The target is the AA1-like domain-containing protein from Teratosphaeria destructans, and the binder is a nanobody; residues are numbered sequentially along each chain as shown.

Target sequence: MYTSLLTLTLALATSTPITALSIQSRSTTVAQGTQSCKAKDSGNAITYTVFIGSPFDGDFCHTIQHTINSELGLSKQDIKSGTGTIEWRDCDSHASGQNYKLLFEYQHNHGAEINKALHGLFPSINGFNCPHH

Starting binder sequence: QVQLAETGGGLVQPGGARTLSCAASESLRFVIAEGWYRQAPGKPRELVAEITSSGNTEYGDSLKGRFTISRDNAANTVNLQMNNLAPEDTALYYCNAFTLGKPGFKDYWGQGTQVTVSS

Structure prediction before any mutation:
Amino acid sequence: MYTSLLTLTLALATSTPITALSIQSRSTTVAQGTQSCKAKDSGNAITYTVFIGSPFDGDFCHTIQHTINSELGLSKQDIKSGTGTIEWRDCDSHASGQNYKLLFEYQHNHGAEINKALHGLFPSINGFNCPHH
Amino acid sequence: QVQLAETGGGLVQPGGARTLSCAASESLRFVIAEGWYRQAPGKPRELVAEITSSGNTEYGDSLKGRFTISRDNAANTVNLQMNNLAPEDTALYYCNAFTLGKPGFKDYWGQGTQVTVSS
């Protein structure tokens, strides 16, 4: 006749609290008065990632989006309806409010219009250089 | 408050020409497009011409070639040159400015100027 004694071994895993490791963001940051623009070609569209060294203002995101659409030559009706406009994915505070981070897509061969729009909005920032592809 | 003012309307002989001009009472910020619309009695308002901030133009059906929109930056006006006018061009002509809002968009309209082409 077996009596099974369940021995409860209490393994005290003293998990050190996961120290809040400063997982440093891999996102690009840019100095005030500077910018960067990267473009990834997915075959069907170009994805632009833009960092702008200017203090972030969330209300200005709407202005950036539709100034780009206007510079692309879209009509009033197209802009109102969203027909042929940029695919606006993100406009966020970055670098503790010292940067804009923009993420959007558009069709090929419009980097010049994008750069012109961004320069018009941030005239103190030198040479926006979104690739033309 | 912003007011748009149209000038240049009046009575015109068939085959004649007119230039309409639009001025804002104060500077508009973040203008996307400016344009001219018209409405004849009993008909819906229709696009005549539009010019974007980038300089691209669009015209109502069958008006391209007779009508030309332009922006005069020195005068801060948007002008509509109308040529070879016919009785079917008789309408009240409205200036429009289309801008960004906070959020969304804003339309500004003038009171309109009458163009009458005698039959």
């Amino acid at each position: 006749m077996y009596t099974s004694l369940l021995t409860l071994t209490l393994a005290l895993a003293t998990s050190t609290p996961i120290t809040a490791l400063s997982i440093q963001s891999r996102s690009t940051t840019v100095a005030q008065g500077t910018q960067s623009c990267k473009a990834k070609d997915s075959g069907n569209a170009i994805t632009y990632t833009v960092f702008i060294g200017s203090p972030f203002d969330g209300d200005f995101c709407h202005t950036i989006q539709h100034t780009i659409n206007s510079e692309l030559g879209l009509s009033k009706q197209d802009i109102k309806s969203g027909t042929g406009t940029i695919e606006w994915r993100d406009c966020d505070s970055h670098a503790s409010g010292q940067n804009y981070k923009l993420l959007f897509e558009y069709q090929h061969n419009h980097g010049a219009e994008i750069n012109k729009a961004l320069h018009g909005l941030f005239p103190s920032i030198n040479g926006f250089n979104c690739p033309h592809h | 408050q912003v007011q748009l003012a149209e000038t240049g309307g009046g009575l015109v002989q068939p085959g004649g020409a007119r230039t309409l001009s639009c001025a804002a009472s104060e500077s508009l910020r973040f203008v996307i497009a400016e344009g001219w619309y018209r409405q004849a009695p009993g008909k819906p308002r229709e696009l005549v011409a539009e010019i974007t901030s980038s300089g691209n133009t669009e015209y109502g059906d069958s008006l391209k070639g007779r009508f030309t929109i332009s922006r005069d930056n020195a005068a801060n006006t948007v002008n509509l040159q109308m040529n070879n006018l016919a009785p079917e061009d008789t309408a009240l002509y409205y200036c429009n400015a289309f801008t960004l809002g906070k959020p969304g968009f804003k339309d500004y309209w003038g009171q309109g100027t009458q163009v009458t082409v005698s039959s």

Structures and outcomes alike are computed here, not measured, so an experiment could show different binding.

### Mutant 1: F105A

The first template is the starting binder. Its F105, in CDR3, packs on the target's H66, I79 and K80. The mutation F105->A trims this large aromatic side chain to a single methyl group. Can the interface do without the ring?

Result: The mutant is predicted to bind much more weakly, and the template stays. The model finds no placement it trusts, so there are no new contacts to compare. The likely reason is size: alanine is too small to fill the space the ring occupies between binder and target.

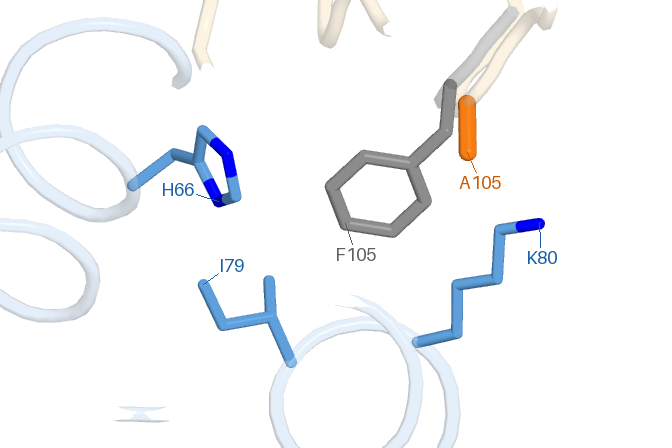
Close-up of F105->A with the target's H66, I79 and K80; the old side chain is gray, the new one orange and the target blue. In every panel, a dashed line is a polar contact in that particular model; some don't hold up in repeat predictions, and the text doesn't count them.

### Mutant 2: F98K

F98 also sits in CDR3, where it packs on two target lysines, K76 and K80. The mutation F98->K swaps a flat, nonpolar ring for a long, positively charged chain. Does a lysine suit this spot?

Result: Far weaker binding is predicted, and the template is kept. No reliable pose emerges. Charge offers a plausible explanation: a positive side chain placed beside two positive target residues should be repelled.

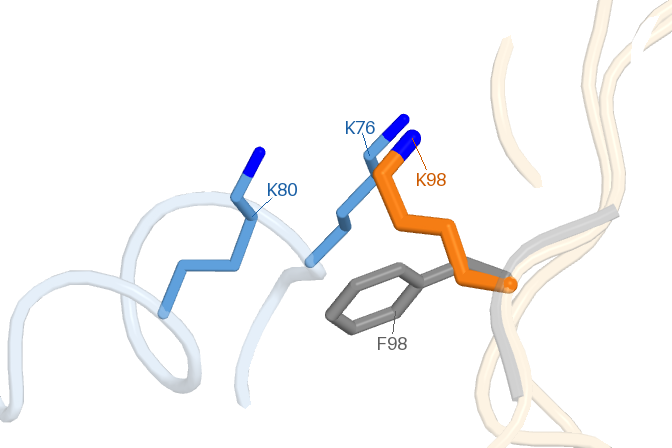
Close-up of F98->K, the mutant laid onto the earlier design's pose, with the target's K76 and K80.

### Mutant 3: S53D/S54A/N56T

Three CDR2 residues change together. In the template, S53 hydrogen-bonds to the target's S70, S54 hydrogen-bonds to the backbone of S70 and packs on E71, and N56 hydrogen-bonds to the backbone of G73 and packs on it. The mutations are S53->D, S54->A and N56->T. Can this polar patch be rebuilt in one step?

Result: This mutant is predicted to bind much more weakly, so the template does not change. Again the model settles on no dependable pose. The negative charge of D53 may be unwelcome near the target's acidic E71, but that is only an inference, and the three mutations cannot be judged separately.

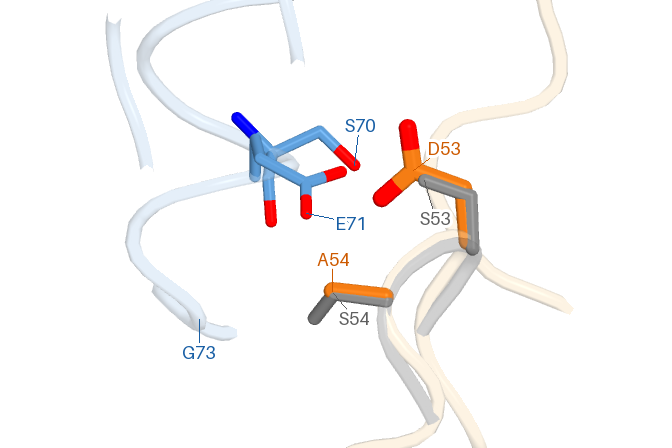
Close-up of S53->D and S54->A, the mutant laid onto the earlier design's pose, with the target's S70, E71 and G73.

### Mutant 4: F98L

Position 98 returns with a gentler change. The mutation F98->L keeps the side chain nonpolar but removes the aromatic ring that packs on the target's K76 and K80. Is being greasy enough?

Result: The prediction is again for much weaker binding, and the template stands. No trustworthy pose is found. Since leucine brings no charge, repulsion cannot be the whole story at this position; the ring itself, broad and able to interact favorably with positive charges, probably matters.

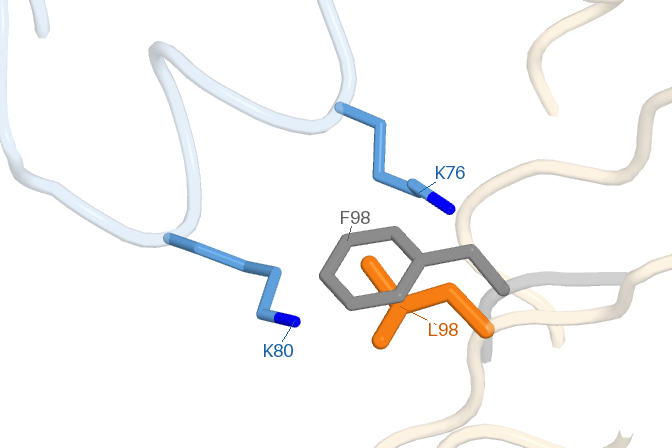
Close-up of F98->L with the target's K76 and K80.

### Mutant 5: S54I

S54, in CDR2, hydrogen-bonds to the backbone of the target's S70 and packs on E71. The mutation S54->I gives up the hydroxyl group for a larger, branched, nonpolar side chain. Is the trade worth making?

Result: The mutant is predicted to bind more tightly and becomes the new template. I54 loses the hydrogen bond but packs on the target's E71 and G73. Elsewhere, L100 no longer packs on H62, and D107 loses its salt bridge with K80. The extra nonpolar bulk of isoleucine probably repays these losses.

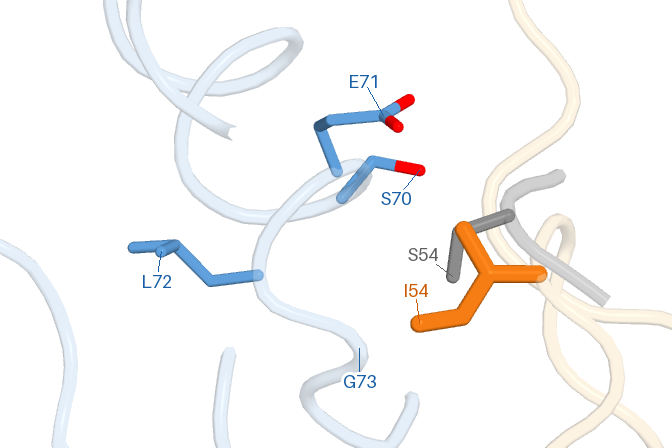
Close-up of S54->I with the target's S70, E71, L72 and G73.

### Mutant 6: S53F

Next to the new I54, S53 still hydrogen-bonds to the target's S70. The mutation S53->F replaces this small polar residue with a large aromatic one. Does a second bulky neighbor help?

Result: Much weaker binding is predicted, and the template remains. The whole binder shifts on the target. F53 now packs on the target's L121, F30 and I32 reach D59 and H66, and Y37 hydrogen-bonds to K76, while F30 leaves T63 and E50 leaves K76. One possible reason is that phenylalanine cannot replace the lost hydrogen bond, having no polar group.

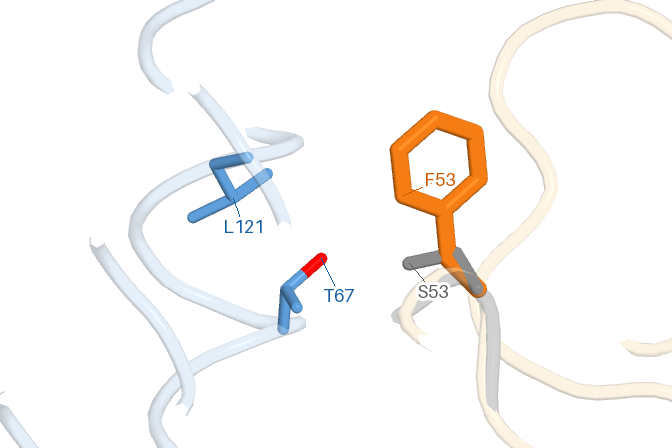
Close-up of S53->F, the old binder laid onto the new pose, with the target's T67 and L121.

### Mutant 7: F105L

In the current template, F105 packs on the target's H66 and I79. The mutation F105->L keeps a sizeable nonpolar side chain but drops the ring. Does leucine do the same job?

Result: The mutant is predicted to bind much more weakly and is not carried forward. L105 still packs on H66 and I79, yet the pose shifts: R29 packs on the target's F60, F30 moves from T63 to D57 and D59, and E50 loses its contacts with K76. The contacts at position 105 itself do not explain so large a drop.

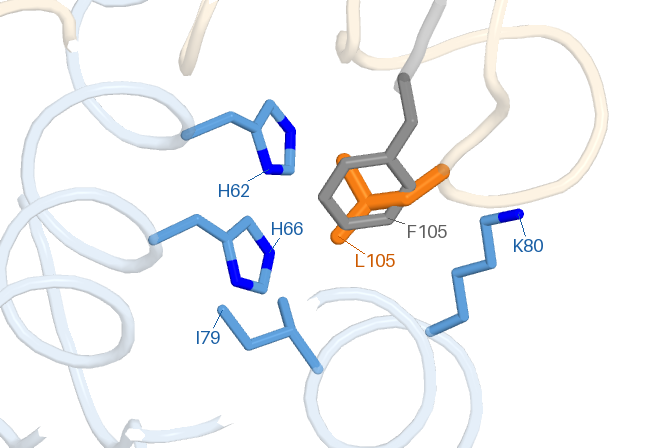
Close-up of F105->L with the target's H62, H66, I79 and K80.

### Mutant 8: T52N/N56K/P103F

In CDR2, T52 only grazes the target's G73, L74 and S75, while N56 hydrogen-bonds to the backbone of G73. In CDR3, P103 lightly brushes H62. The mutations are T52->N, N56->K and P103->F. Do two new polar side chains and one new ring add up to a better interface?

Result: Far weaker binding is predicted, leaving the template in place. N52 hydrogen-bonds to the target's S70 and E71, and K56 hydrogen-bonds to the backbone of E71, but F103 finds no lasting partner. The binder shifts much as it does with S53->F. An exposed nonpolar ring at 103 may be a cost, though no single mutation can be blamed.

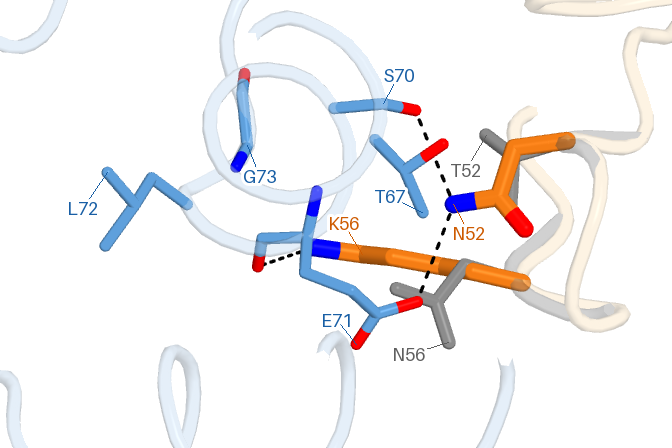
Close-up of T52->N and N56->K, the old binder laid onto the new pose, with the target's T67, S70, E71, L72 and G73.

### Mutant 9: A33I/T52N/S53Y

The template's A33, in CDR1, just touches the target's K76. T52 makes only slight contact with G73, L74 and S75, and S53 hydrogen-bonds to S70. The mutations are A33->I, T52->N and S53->Y. Can these larger side chains work together?

Result: This mutant is predicted to bind more tightly, and it replaces the template. The pose shifts, with E50 again leaving K76 and Y37 hydrogen-bonding to it. I33 packs on K76, N52 hydrogen-bonds to S70 and E71, and Y53 packs on F60, T63, T67 and L121. The gain probably comes from the larger contact area, with Y53 reaching more of the target than F53 does, but the three mutations share the credit.

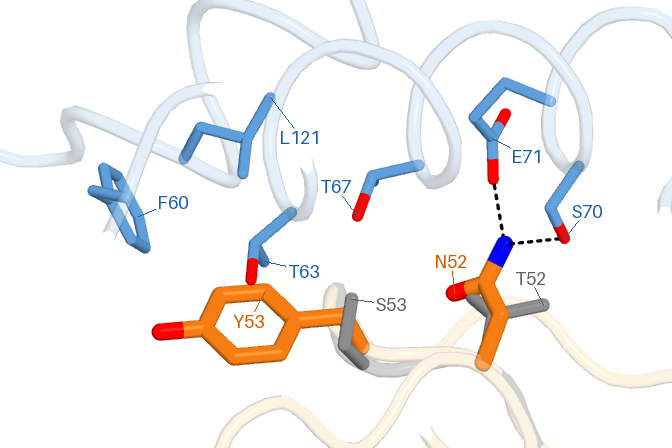
Close-up of S53->Y and T52->N, the old binder laid onto the new pose, with the target's F60, T63, T67, S70, E71 and L121.

### Mutant 10: N52K

N52 now hydrogen-bonds to the target's S70 and E71. The mutation N52->K introduces a longer, positively charged side chain, which might pair with the acidic E71. Does it?

Result: No such pairing appears, and the mutant is predicted to bind much more weakly; the template holds. K52 merely grazes S70. E34 and E50 gain salt bridges with the target's K76, but I33 and Y37 lose their contacts with that lysine. The lost hydrogen bonds of the compact, polar asparagine are the likeliest cause.

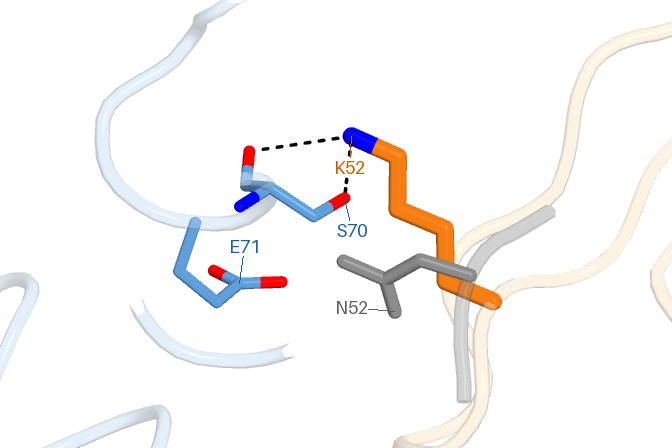
Close-up of N52->K with the target's S70 and E71.

### Mutant 11: D107V

D107, in CDR3, forms salt bridges with the target's K76 and K80. The mutation D107->V replaces its negative charge with a nonpolar side chain. How much does that charge matter?

Result: Much weaker binding is predicted, and the template is unchanged. V107 has no stable contact with the target. N96 also loses its hydrogen bond to K76, and a new salt bridge from E50 to K76 does not make up the difference. The simplest inference is that two positive lysines need a negative partner here.

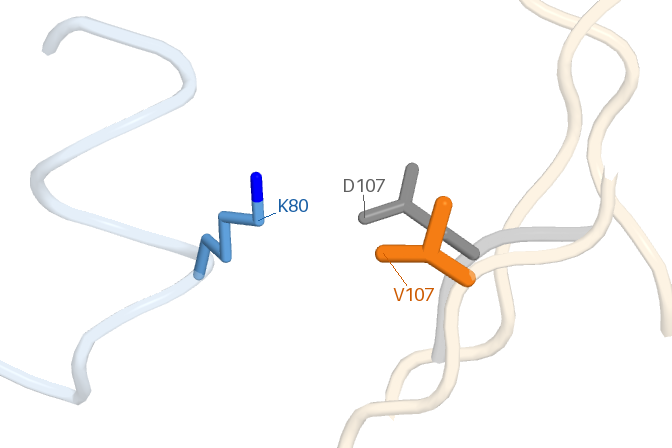
Close-up of D107->V, the old binder laid onto the new pose, with the target's K80.

### Mutant 12: F98E

In this template F98 packs on the target's K76, I79 and K80. Lysine and leucine have both been tried here on the starting binder. The mutation F98->E offers the opposite charge to the two lysines. Is that what the site wants?

Result: The mutant is predicted to bind much more weakly, and the template survives. The model cannot place it with confidence. Glutamate has the right charge for the lysines but lacks the broad nonpolar surface of the ring, which is probably the greater loss.

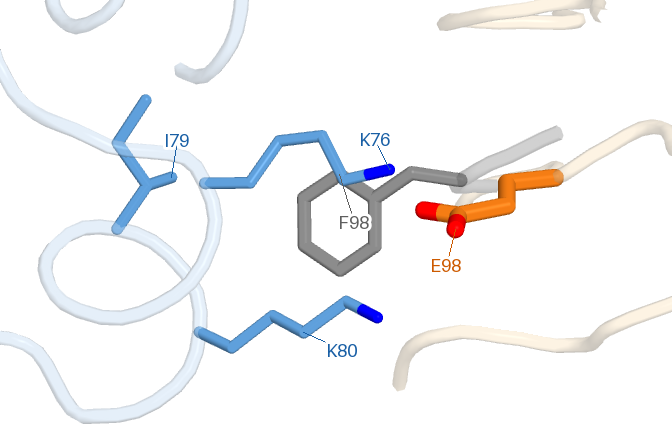
Close-up of F98->E with the target's K76, I79 and K80.

### Mutant 13: N56Y/F98D/F105V

N56 hydrogen-bonds to the target's E71 and packs on it. F98 packs on K76, I79 and K80, and F105 on H66, I79 and K80. The mutations are N56->Y, F98->D and F105->V. Can an acid at 98 succeed with different neighbors?

Result: Far weaker binding is predicted, so the template carries on. D98 does form a salt bridge with the target's K76 and a hydrogen bond to H66, but Y56 hardly meets E71 and V105 keeps only K80. The loss of two aromatic rings from CDR3 is a likely contributor, though the mutations are not separated.

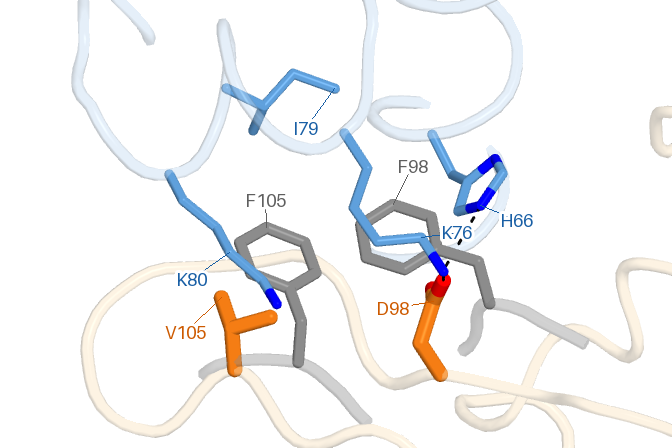
Close-up of F98->D and F105->V with the target's H66, K76, I79 and K80.

### Mutant 14: F98K/L100V/D107R

All three mutations fall in CDR3. F98 packs on the target's K76, I79 and K80, L100 packs on H62, and D107 forms salt bridges with K76 and K80. The mutations are F98->K, L100->V and D107->R. What happens when the charge of this loop is reversed?

Result: The mutant is predicted to bind much more weakly, and the template is retained. No believable pose results. Two new positive charges facing the target's lysines should cause repulsion, while the part played by L100->V stays unknown.

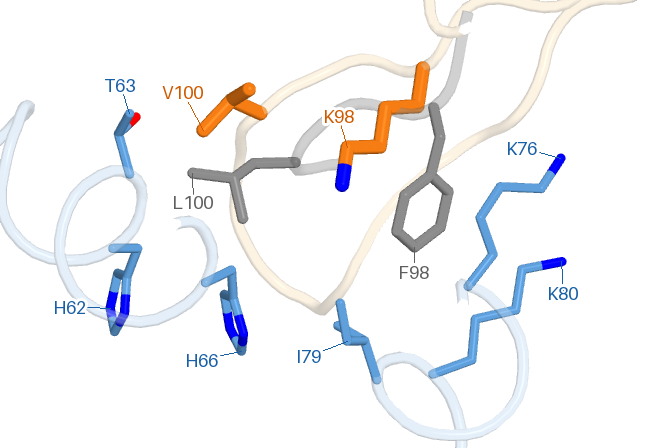
Close-up of L100->V and F98->K, the mutant laid onto the earlier design's pose, with the target's H62, T63, H66, K76, I79 and K80.

### Mutant 15: F105L

The mutation F105->L is tried again, now in a template with I33, N52 and Y53 and a shifted pose. Here F105 packs on the target's H66, I79 and K80. Does the same change give the same answer?

Result: It does not. This time the mutant is predicted to bind more tightly, and it becomes the template. L105 gives up I79 and K80 and packs on H62 and H66, while R29 gains a salt bridge with the target's D57. Leucine, smaller than phenylalanine but still nonpolar, presumably suits this altered setting, though the contacts do not prove it.

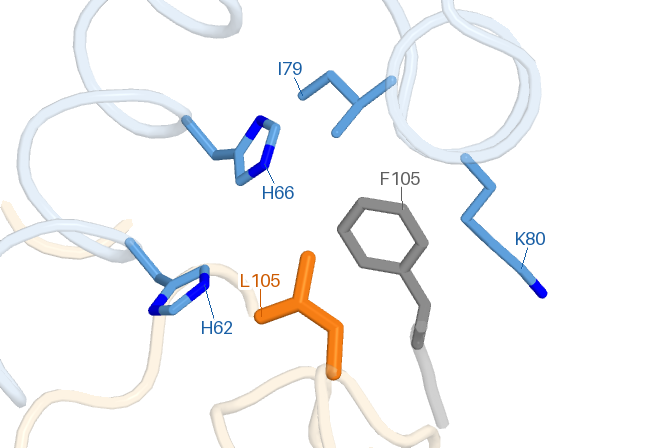
Close-up of F105->L with the target's H62, H66, I79 and K80.

### Mutant 16: I32G

I32, in CDR1, packs on the target's T63 and H66. The mutation I32->G removes its side chain altogether. Can the surrounding contacts cover for it?

Result: Much weaker binding is predicted, and the template stays. G32 has no steady contact with the target. F30 loses F60 and F98 loses I79, while K102 gains a salt bridge with D59. That new charge pair apparently cannot replace the nonpolar surface isoleucine provides.

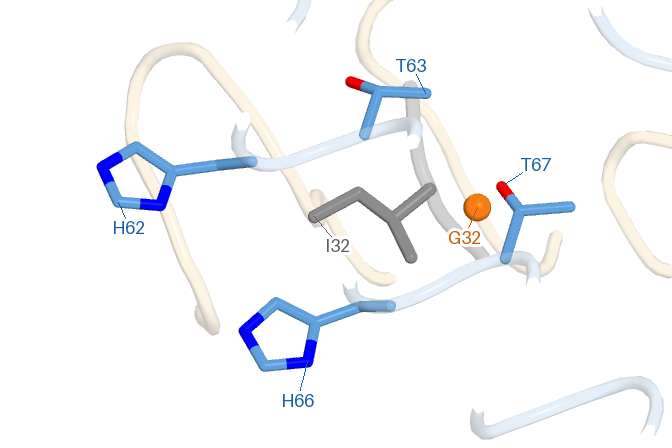
Close-up of I32->G with the target's H62, T63, H66 and T67.

### Mutant 17: F30W

F30, in CDR1, packs on the target's D57, D59, F60 and T63, and its backbone hydrogen-bonds to T63. The mutation F30->W exchanges one aromatic side chain for a larger one. Does extra size help?

Result: The mutant is predicted to bind about as tightly as the template, which is therefore kept. W30 makes the same contacts, backbone hydrogen bond included. Both side chains are large and aromatic, which probably explains why they are interchangeable here.

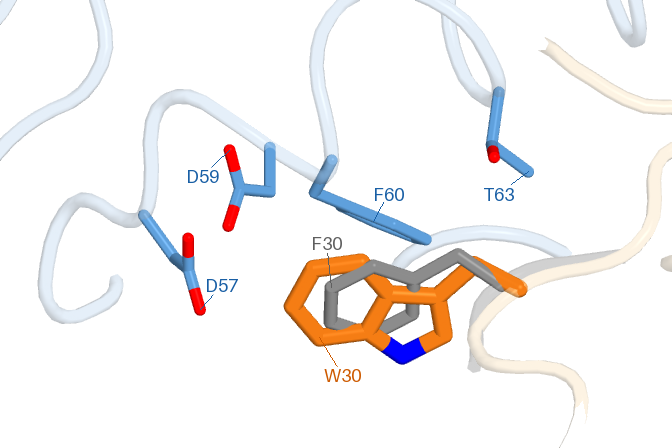
Close-up of F30->W with the target's D57, D59, F60 and T63.

### Mutant 18: I33H/N52G/L100V

I33 packs on the target's K76, N52 hydrogen-bonds to S70 and E71, and L100 packs on H62. The mutations are I33->H, N52->G and L100->V. Which of these contacts can be spared?

Result: The mutant is predicted to bind much more weakly and is not adopted. H33 still packs on K76 and V100 on H62, but G52 touches nothing steadily, and I54 and N56 lose contacts with E71. Glycine has no side chain to replace asparagine's hydrogen bonds, a likely part of the loss, though the mutations arrive together.

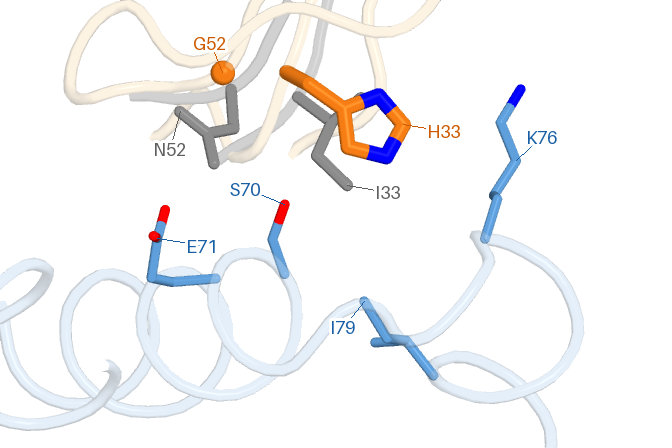
Close-up of I33->H and N52->G with the target's S70, E71, K76 and I79.

### What this target wants from a binder

The best design is the template from mutant 15, which carries A33->I, T52->N, S53->Y, S54->I and F105->L. It is predicted to bind far more tightly than the starting binder.

Final binder sequence: QVQLAETGGGLVQPGGARTLSCAASESLRFVIIEGWYRQAPGKPRELVAEINYIGNTEYGDSLKGRFTISRDNAANTVNLQMNNLAPEDTALYYCNAFTLGKPGLKDYWGQGTQVTVSS

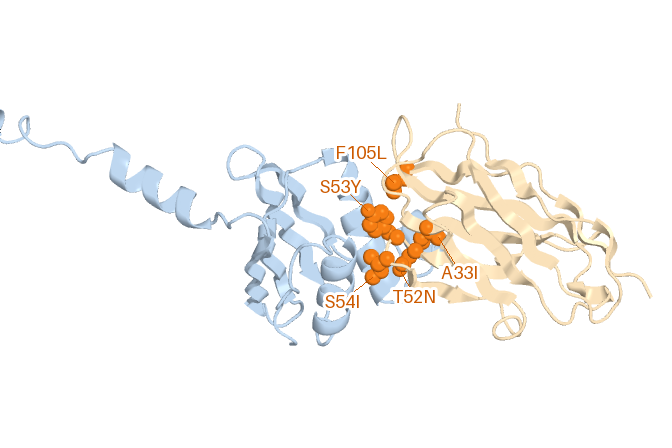
The whole final complex, with the target pale blue, the binder pale orange, and the side chains that differ from the start shown as orange spheres.

The predictions favor a binder that matches a mixed surface of nonpolar patches and charges. Around the target's K76, I79 and K80, they favor an aromatic ring at position 98 and an acid at 107. Lysine, leucine and glutamate each fail alone at 98, so neither charge nor greasiness replaces the ring. Losing the acid at 107 is costly, and adding positive charge near these lysines looks unwise.

In CDR2, the predictions favor isoleucine at 54 and asparagine at 52, which hydrogen-bonds to the target's S70 and E71; lysine at 52 fails. Tyrosine at 53 spreads over F60, T63 and L121, but its benefit is seen only alongside I33 and N52, while phenylalanine there fails in an earlier template. N56 also contacts E71, and every mutant that changes it does worse, though always with other mutations.

In CDR1, a large aromatic residue at 30 and a nonpolar side chain at 32 are favored, with glycine at 32 to be avoided. R29, never mutated, pairs with the acidic D57 and D59.

Position 105 teaches caution. It needs a nonpolar side chain of some size, since alanine fails, but leucine loses in one template and wins in another. A mutation's predicted value depends on the pose around it, so a rejected change can merit a second try once its neighbors have changed.